Student: How does a binder grip a site made mostly of loops, with exposed backbone, several charges and only small greasy patches?

Tutor: It has to pay for the water it displaces, through well-placed hydrogen bonds and close nonpolar contact.

Student: Our target is a TraR/DksA family transcriptional regulator from Micromonospora: MTHTLDDRETLRGLLERQLADYTDQLTELTPAARQPGHGGHDPDTLRRLIEAARDGATDTAQALKRMSEGTYGVCERCGHDIPAGRLEIRPAARFCVPCQRHR

The starting binder is a nanobody: DVQLVESGGGLVQPGGSLRLSCAASESISSFSLMAWYRQGPGEQRELVAVIRNSGGTNYADSVKGRFTISRDNAKNMVYLLMSNLRPEDTAVYYCNRGPPGPWGQGTQVTVSS

A model of the two together, with the target as the first chain:
């Protein structure tokens, strides 16, 4: 059983935790990229991890902004709702499934 | 690719009122929400008001209590009733879906004594 308001508050909490996780990842990984040994990482792998964390943080921050604005949960391509089940799994989703496949 | 045409802007004194209109080329009920945005001189475009297909609304703090967004699905229209206007409300106002698609020309609102 879900209520729209309860679902939004739960998703906000998930997004806030996700943003914190990406921020922690960036704090941990970014200094390693500047060190000679790269913190024991392969340089290309480290770069890809940092880029992925940065992109994730950006998407997550944007989702939180959309919640504050009242525009969260709507597909950026077609303007229709993103299904609730998709948002439960991917709270920072920008597109519905069909539109994600055609990006 | 919905076409949106904004109208109803103009010059008004502080404390005055205006009603903006947005005509859409296709059914607005197919979008989850419609919105008004604005862009003041030298500023980035900002969201002002949102109305969901269900009728729920949300407003930017700067306009809460003064602006009312509404929609008429039968006429394919979205409106923004602006009251108690301030010089800070001076901007080009745009109608769009949210998240936005392509922008129209907008309508200029100027609040000046």
């Amino acid at each position: 059983m879900t209520h729209t308001l309860d679902d939004r508050e739960t998703l906000r909490g998930l997004l806030e935790r996700q943003l914190a996780d990406y921020t922690d990842q960036l704090t941990e990984l970014t200094p390693a990229a500047r060190q000679p040994g790269h913190g024991g990482h392969d340089p290309d792998t480290l770069r890809r991890l940092i880029e992925a964390a940065r992109d994730g943080a950006t998407d997550t921050a944007q989702a939180l902004k959309r919640m504050s604005e009242g525009t969260y949960g709507v597909c950026e391509r077609c303007g229709h709702d993103i299904p609730a089940g998709r948002l439960e799994i991917r709270p920072a989703a920008r597109f519905c499934v069909p539109c994600q496949r055609h990006r | 690719d919905v076409q949106l045409v904004e109208s109803g802007g103009g010059l008004v004194q502080p404390g005055g009122s205006l009603r903006l209109s947005c005509a859409a080329s296709e059914s607005i009920s197919s979008f989850s929400l419609m919105a008004w945005y604005r862009q003041g001189p030298g500023e980035q475009r900002e969201l002002v008001a949102v109305i969901r297909n269900s009728g729920g609304t949300n407003y930017a703090d700067s306009v809460k209590g003064r602006f009312t967004i509404s929609r008429d699905n039968a006429k394919n229209m979205v409106y923004l009733l602006m009251s108690n206007l301030r010089p800070e409300d001076t901007a080009v106002y745009y109608c769009n879906r949210g998240p936005p698609g392509p922008w129209g020309q907008g309508t200029q609102v100027t609040v000046s004594s």

Tutor: Every structure and outcome here is computed, with binding judged from modelled interfaces rather than measured. Numbering runs sequentially along each chain. At the start, the binder's CDR1 lies along target Thr71, Val74 and Gly79 to Asp81, CDR2 meets Glu69 and Gly70, and CDR3 reaches Arg66, Arg77 and Cys78.

Student: What does Pro100 to Gln do in CDR3?

Tutor: It is predicted to improve binding greatly. Proline has no steady target contact, whereas glutamine rests against target Glu76 and Phe95 and forms a backbone hydrogen bond with Glu76. Its longer reach and backbone NH, which proline lacks, may both help. This mutant becomes the working design.

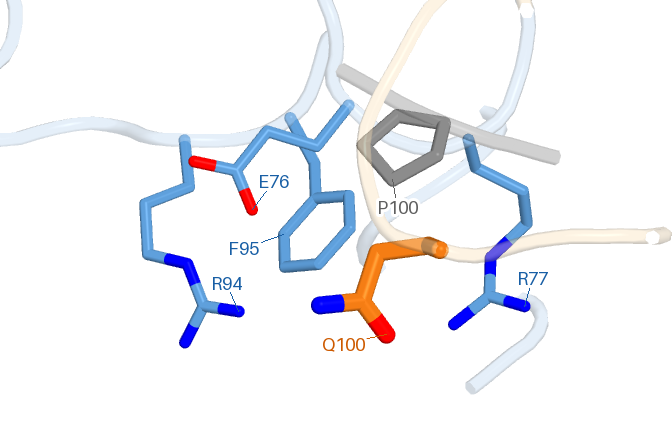
Pro100 to Gln near target Glu76 and Phe95, with the old binder laid onto the new pose (old side chain gray, new orange, target blue). Dashes in these pictures mark polar contacts in a single prediction; the text counts only contacts that most of the models share.

Student: And Leu33 to Tyr, in CDR1?

Tutor: That ranks higher, and the substitution is carried forward. Both side chains touch target Thr71 and Val74, but the ring may cover this small patch more fully. The gain comes despite Gln100 losing its backbone bond to Glu76.

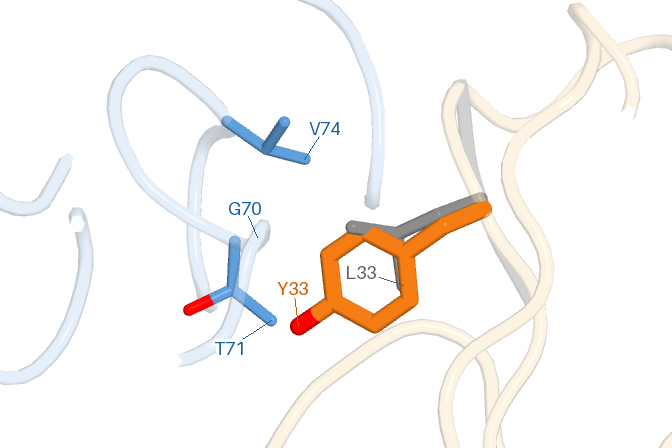
Leu33 to Tyr beside target Thr71 and Val74.

Student: What about Asn58 to Phe, in CDR2?

Tutor: It ranks level with the working design, so asparagine stays. Phenylalanine keeps the contact with target Glu69 and adds Ser68, but covering more of this polar surface brings no apparent benefit.

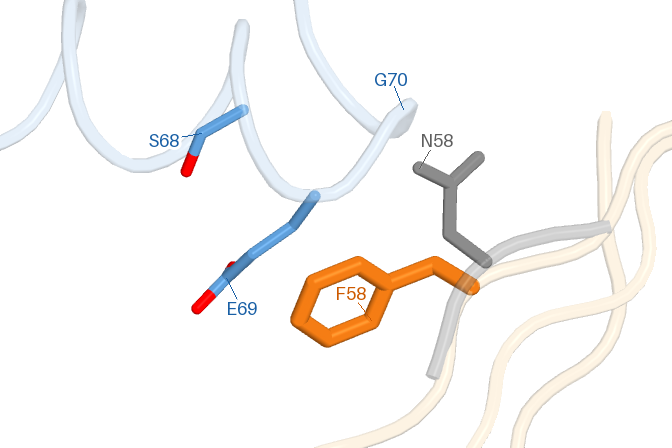
Asn58 to Phe beside target Ser68 and Glu69.

Student: How does Val50 to His fare, also in CDR2?

Tutor: It scores far below the working design. Valine sits against target Thr71, while the mutant cannot be placed on the target reliably. A bulkier, polar ring may not fit there.

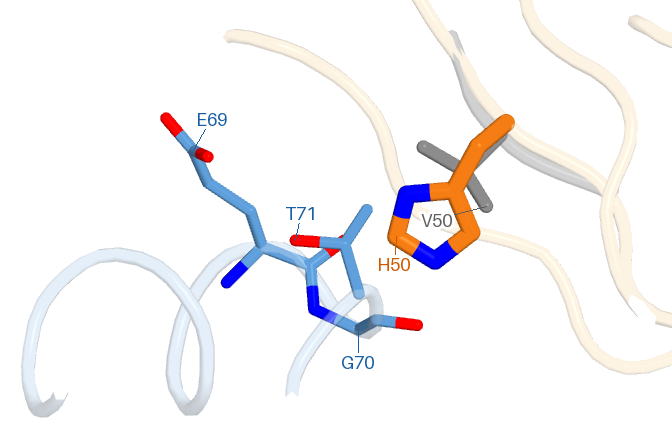
Val50 to His laid onto the earlier design's pose, near target Gly70 and Thr71.

Student: And Val50 to Ile?

Tutor: That ranks lower. Isoleucine touches target Gly70 as well as Thr71, and binder Asn58 gains a hydrogen bond to the Glu69 backbone, but binder Arg52 loses its bond to the Gly70 backbone. Even one extra carbon seems to disturb the fit.

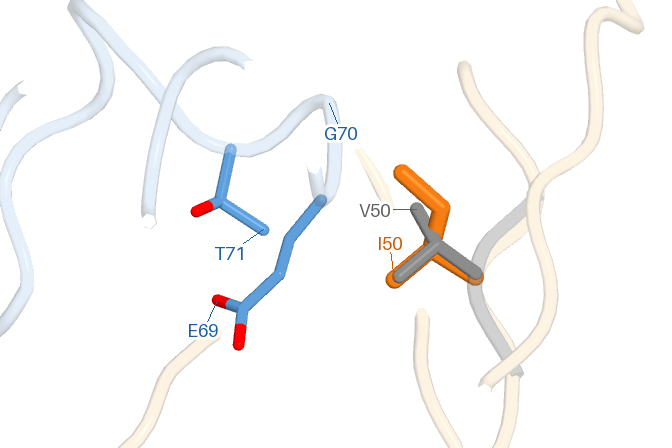
Val50 to Ile beside target Gly70 and Thr71.

Student: What happens with Phe31 to Tyr, in CDR1?

Tutor: Predicted binding is essentially unchanged, and phenylalanine stays. Either ring lies against target Gly79 and His80, and the added hydroxyl finds no new partner.

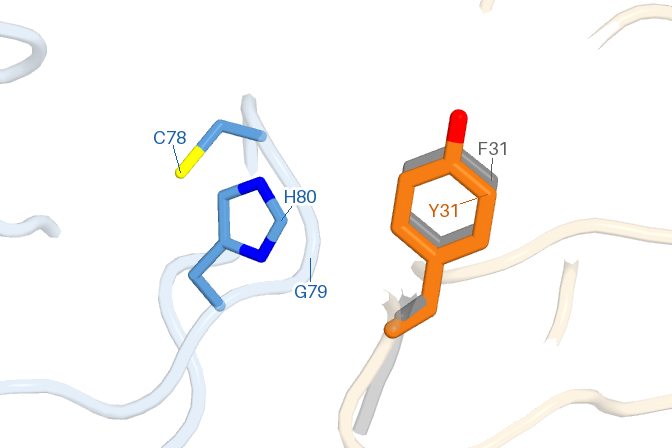
Phe31 to Tyr beside target Gly79 and His80.

Student: Gly98 to Asn, in CDR3?

Tutor: This is predicted to impair binding severely. Glycine only grazes target Glu76, while asparagine presses against it and hydrogen-bonds to its backbone. However, binder Ser32 loses its contact with Val74 and its bonds to Gly79. Making room for a side chain here probably shifts CDR1 out of place.

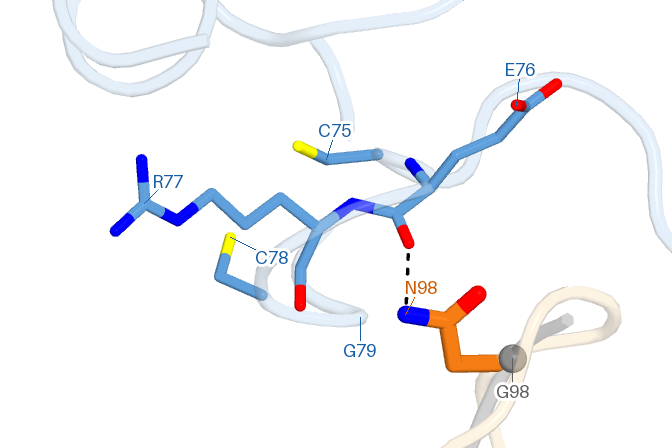
Gly98 to Asn near target Glu76 and Gly79.

Student: What about its neighbour, Pro99 to Tyr?

Tutor: The mutant ranks worse. Proline touches target Glu76, and tyrosine extends that to Arg66 and Thr71, with hydrogen bonds to Glu69, Thr71 and the Glu76 backbone. Meanwhile, binder Gln100 trades a side-chain hydrogen bond with Glu76 for a backbone one. The contacts alone don't explain the drop, though proline's rigidity may help shape the loop.

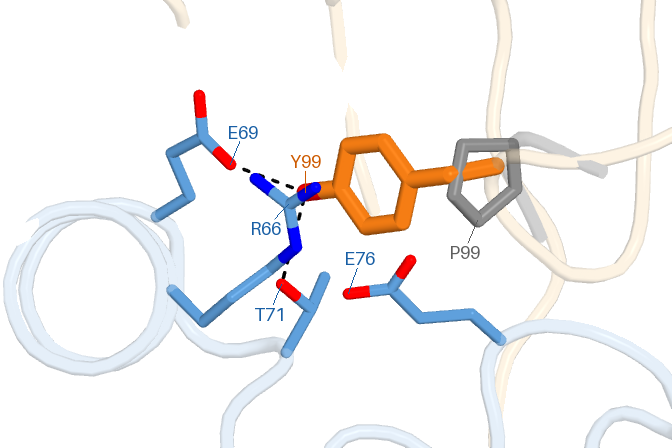
Pro99 to Tyr among target Arg66, Glu69, Thr71 and Glu76.

Student: How about Asn58 to Asp?

Tutor: It ranks far lower. Asparagine lies against target Glu69, and with aspartate the complex has no dependable arrangement. The two are nearly the same size, and the larger phenylalanine is tolerated, so repulsion between negative charges is the likely cause.

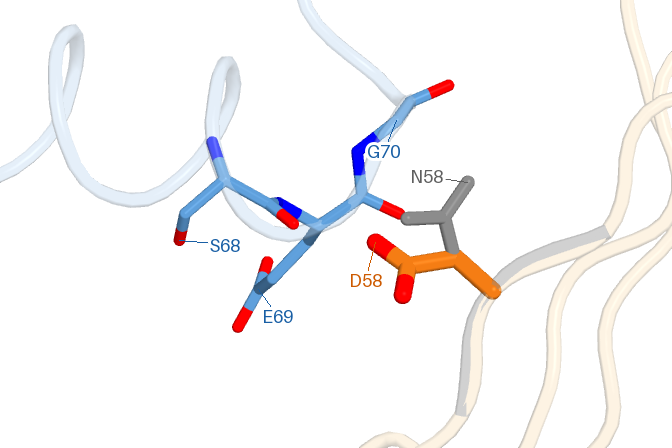
Asn58 to Asp laid onto the earlier design's pose, near target Glu69.

Student: And Val50 to Asn?

Tutor: That ranks much worse, and how it would sit on the target is uncertain. Asparagine is close to valine in size, so its polar amide is probably a poor replacement for the methyl groups facing target Thr71.

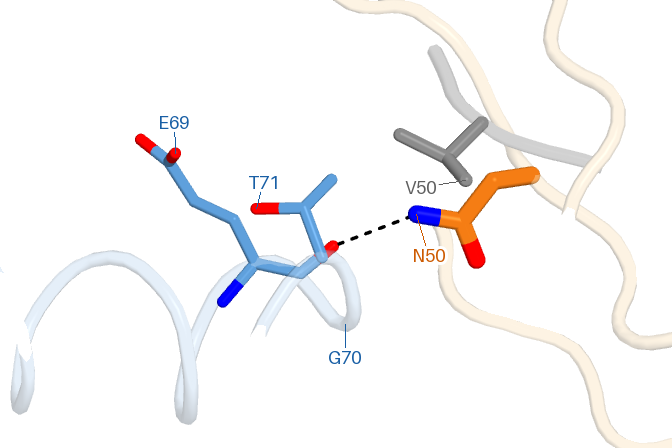
Val50 to Asn near target Gly70 and Thr71.

Student: What does Gly101 to Leu do in CDR3?

Tutor: It scores below the working design. Leucine turns a glancing contact with target Arg77 into a full one, but binder Arg97 loses both its bond to the Arg77 backbone and its contact with Cys78. Gln100 also switches to a backbone bond with Glu76. The added bulk appears to displace more useful interactions.

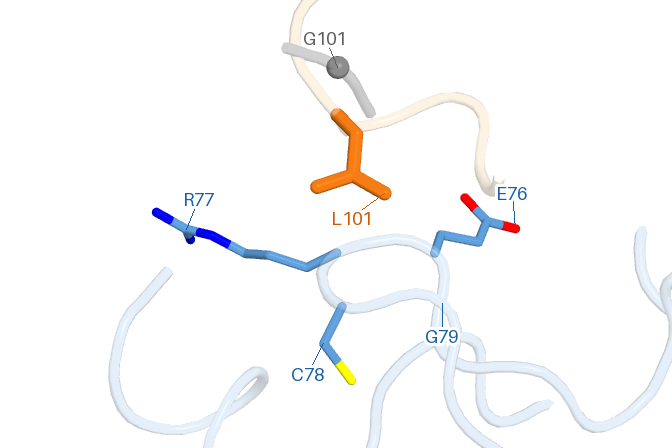
Gly101 to Leu near target Arg77 and Cys78.

Student: What about Val50 to Arg?

Tutor: Binding is predicted to be greatly impaired, and no trustworthy placement emerges. Target Glu69 is nearby, but a long, charged chain seems unable to occupy valine's spot against Thr71.

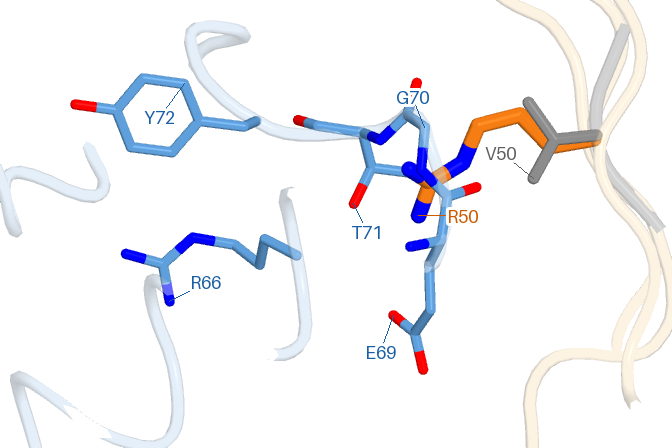
Val50 to Arg laid onto the earlier design's pose, near target Glu69 and Thr71.

Student: And Gln100 to Phe?

Tutor: It ranks lower. Phenylalanine still touches target Glu76 and Phe95, but its ring cannot supply glutamine's hydrogen bond to Glu76. That suggests the polar group matters along with the reach.

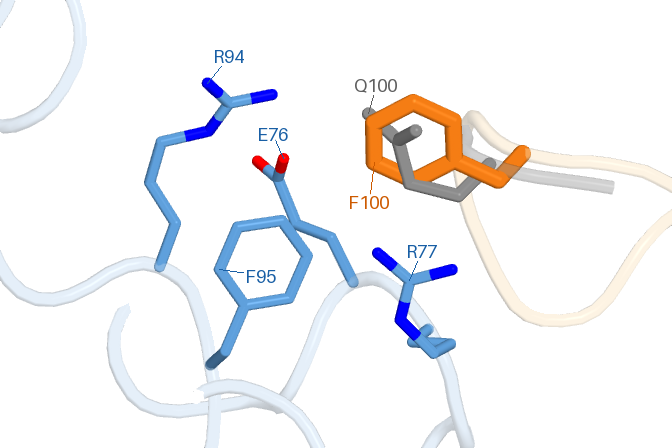
Gln100 to Phe beside target Glu76 and Phe95.

Student: How does Pro99 to Glu compare?

Tutor: This mutant ranks worse. Glutamate gains a backbone bond with target Glu76 but brings its negative charge close to Glu69. Binder Arg52 lets go of Gly70, and Gln100 again trades its side-chain bond for a backbone one. Repulsion may contribute, although the drop with neutral tyrosine suggests that losing proline is itself costly.

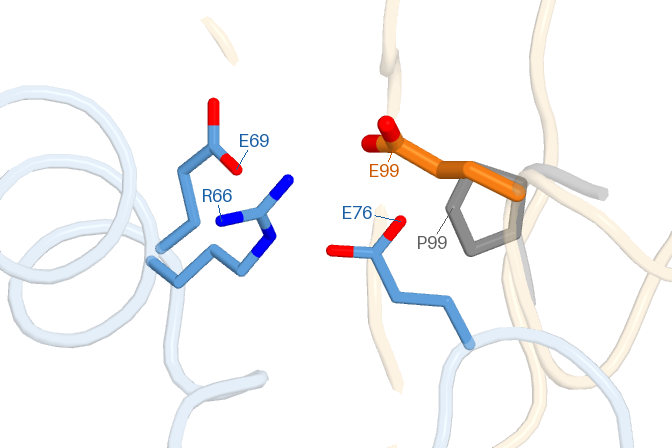
Pro99 to Glu near target Glu69 and Glu76.

Student: What happens with Phe31 to Ser?

Tutor: It scores well below the working design, a large drop. The ring covers target Gly79 and His80, whereas serine only brushes Cys78 and Gly79, and binder Arg97 loses its bond to the Arg77 backbone. Since tyrosine is tolerated, the missing broad surface is the likely problem.

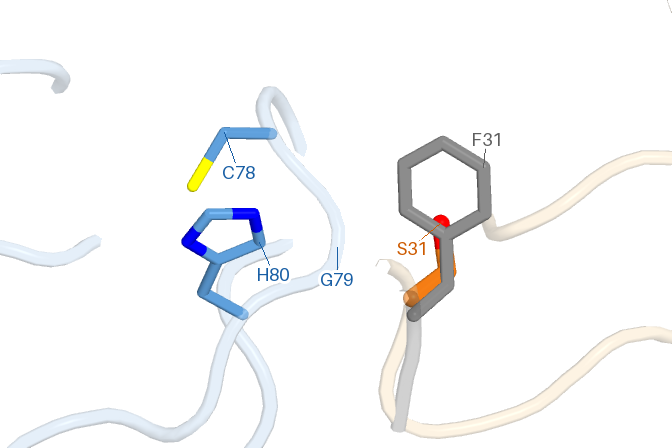
Phe31 to Ser near target Cys78, Gly79 and His80.

Student: And Val50 to Thr?

Tutor: It is predicted to impair binding. Threonine has valine's shape, but it hydrogen-bonds to the target's Glu69 backbone instead of resting on Thr71. Binder Arg52 loses its bond to Gly70, and Gln100 shifts to a backbone bond with Glu76. Shape alone seems insufficient without a nonpolar surface.

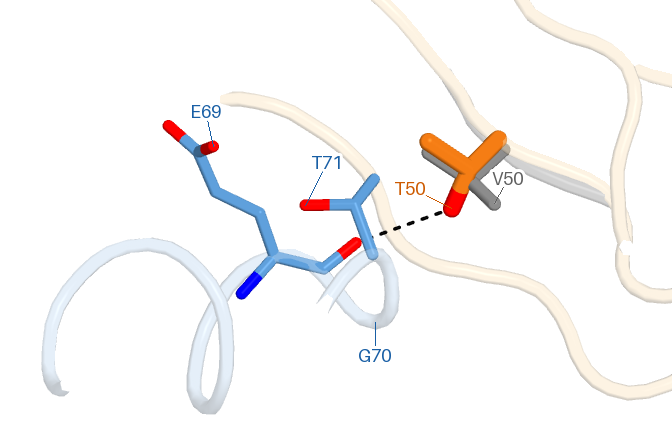
Val50 to Thr near target Glu69 and Thr71.

Student: What about Tyr33 to Ser?

Tutor: That ranks far worse, leaving the binder's position unresolved. Serine keeps a hydroxyl but is probably too short to cover target Thr71 and Val74, as leucine and tyrosine do.

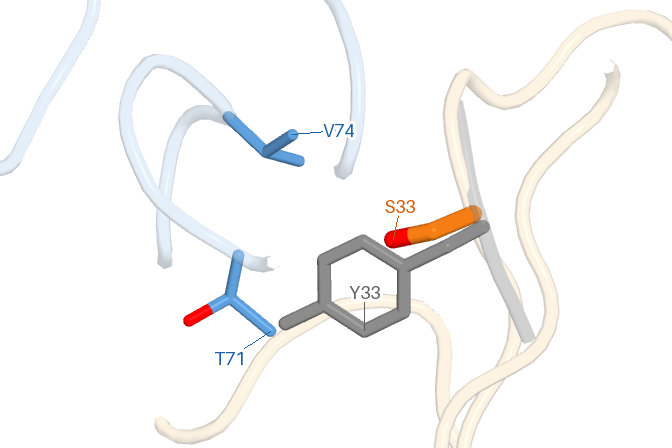
Tyr33 to Ser near target Thr71 and Val74.

Student: Which design comes out best overall?

Tutor: The one combining Pro100 to Gln with Leu33 to Tyr. It ranks far above the start, though its predicted interface is only moderately confident. Its sequence is: DVQLVESGGGLVQPGGSLRLSCAASESISSFSYMAWYRQGPGEQRELVAVIRNSGGTNYADSVKGRFTISRDNAKNMVYLLMSNLRPEDTAVYYCNRGPQGPWGQGTQVTVSS

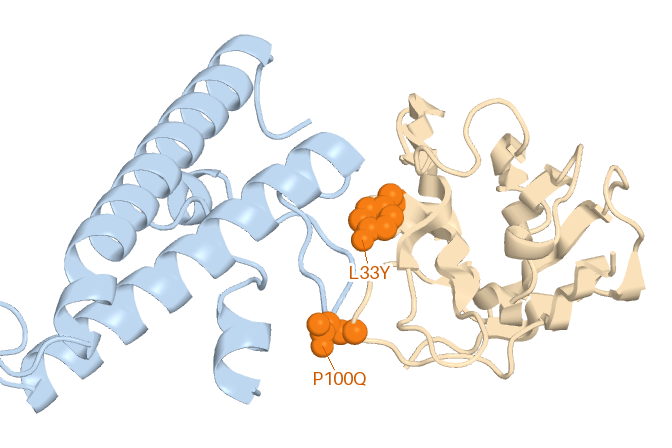
The whole final complex, with the target pale blue, the binder pale orange and side chains that differ from the start as orange spheres.

Student: So what does this target want from a binder?

Tutor: The predictions favor broad side chains over its loops: an aromatic ring at binder position 31 against target Gly79 and His80, and tyrosine at 33 over Thr71 and Val74. Position 50 does best with small, nonpolar valine against Thr71, and 100 with glutamine, which reaches Phe95 and hydrogen-bonds to Glu76. Binder Ser32, Arg52 and Arg97 bond to the target backbone at Gly79, Gly70 and Arg77. They are never substituted here, but losing those bonds repeatedly accompanies lower ranks.

The predictions also favor keeping the binder's Gly98, Pro99 and Gly101. They disfavor negative charge at 58 or 99 near target Glu69, extra bulk or polarity at 50, and a small side chain at 31 or 33, as well as new contacts that come at the expense of established ones nearby.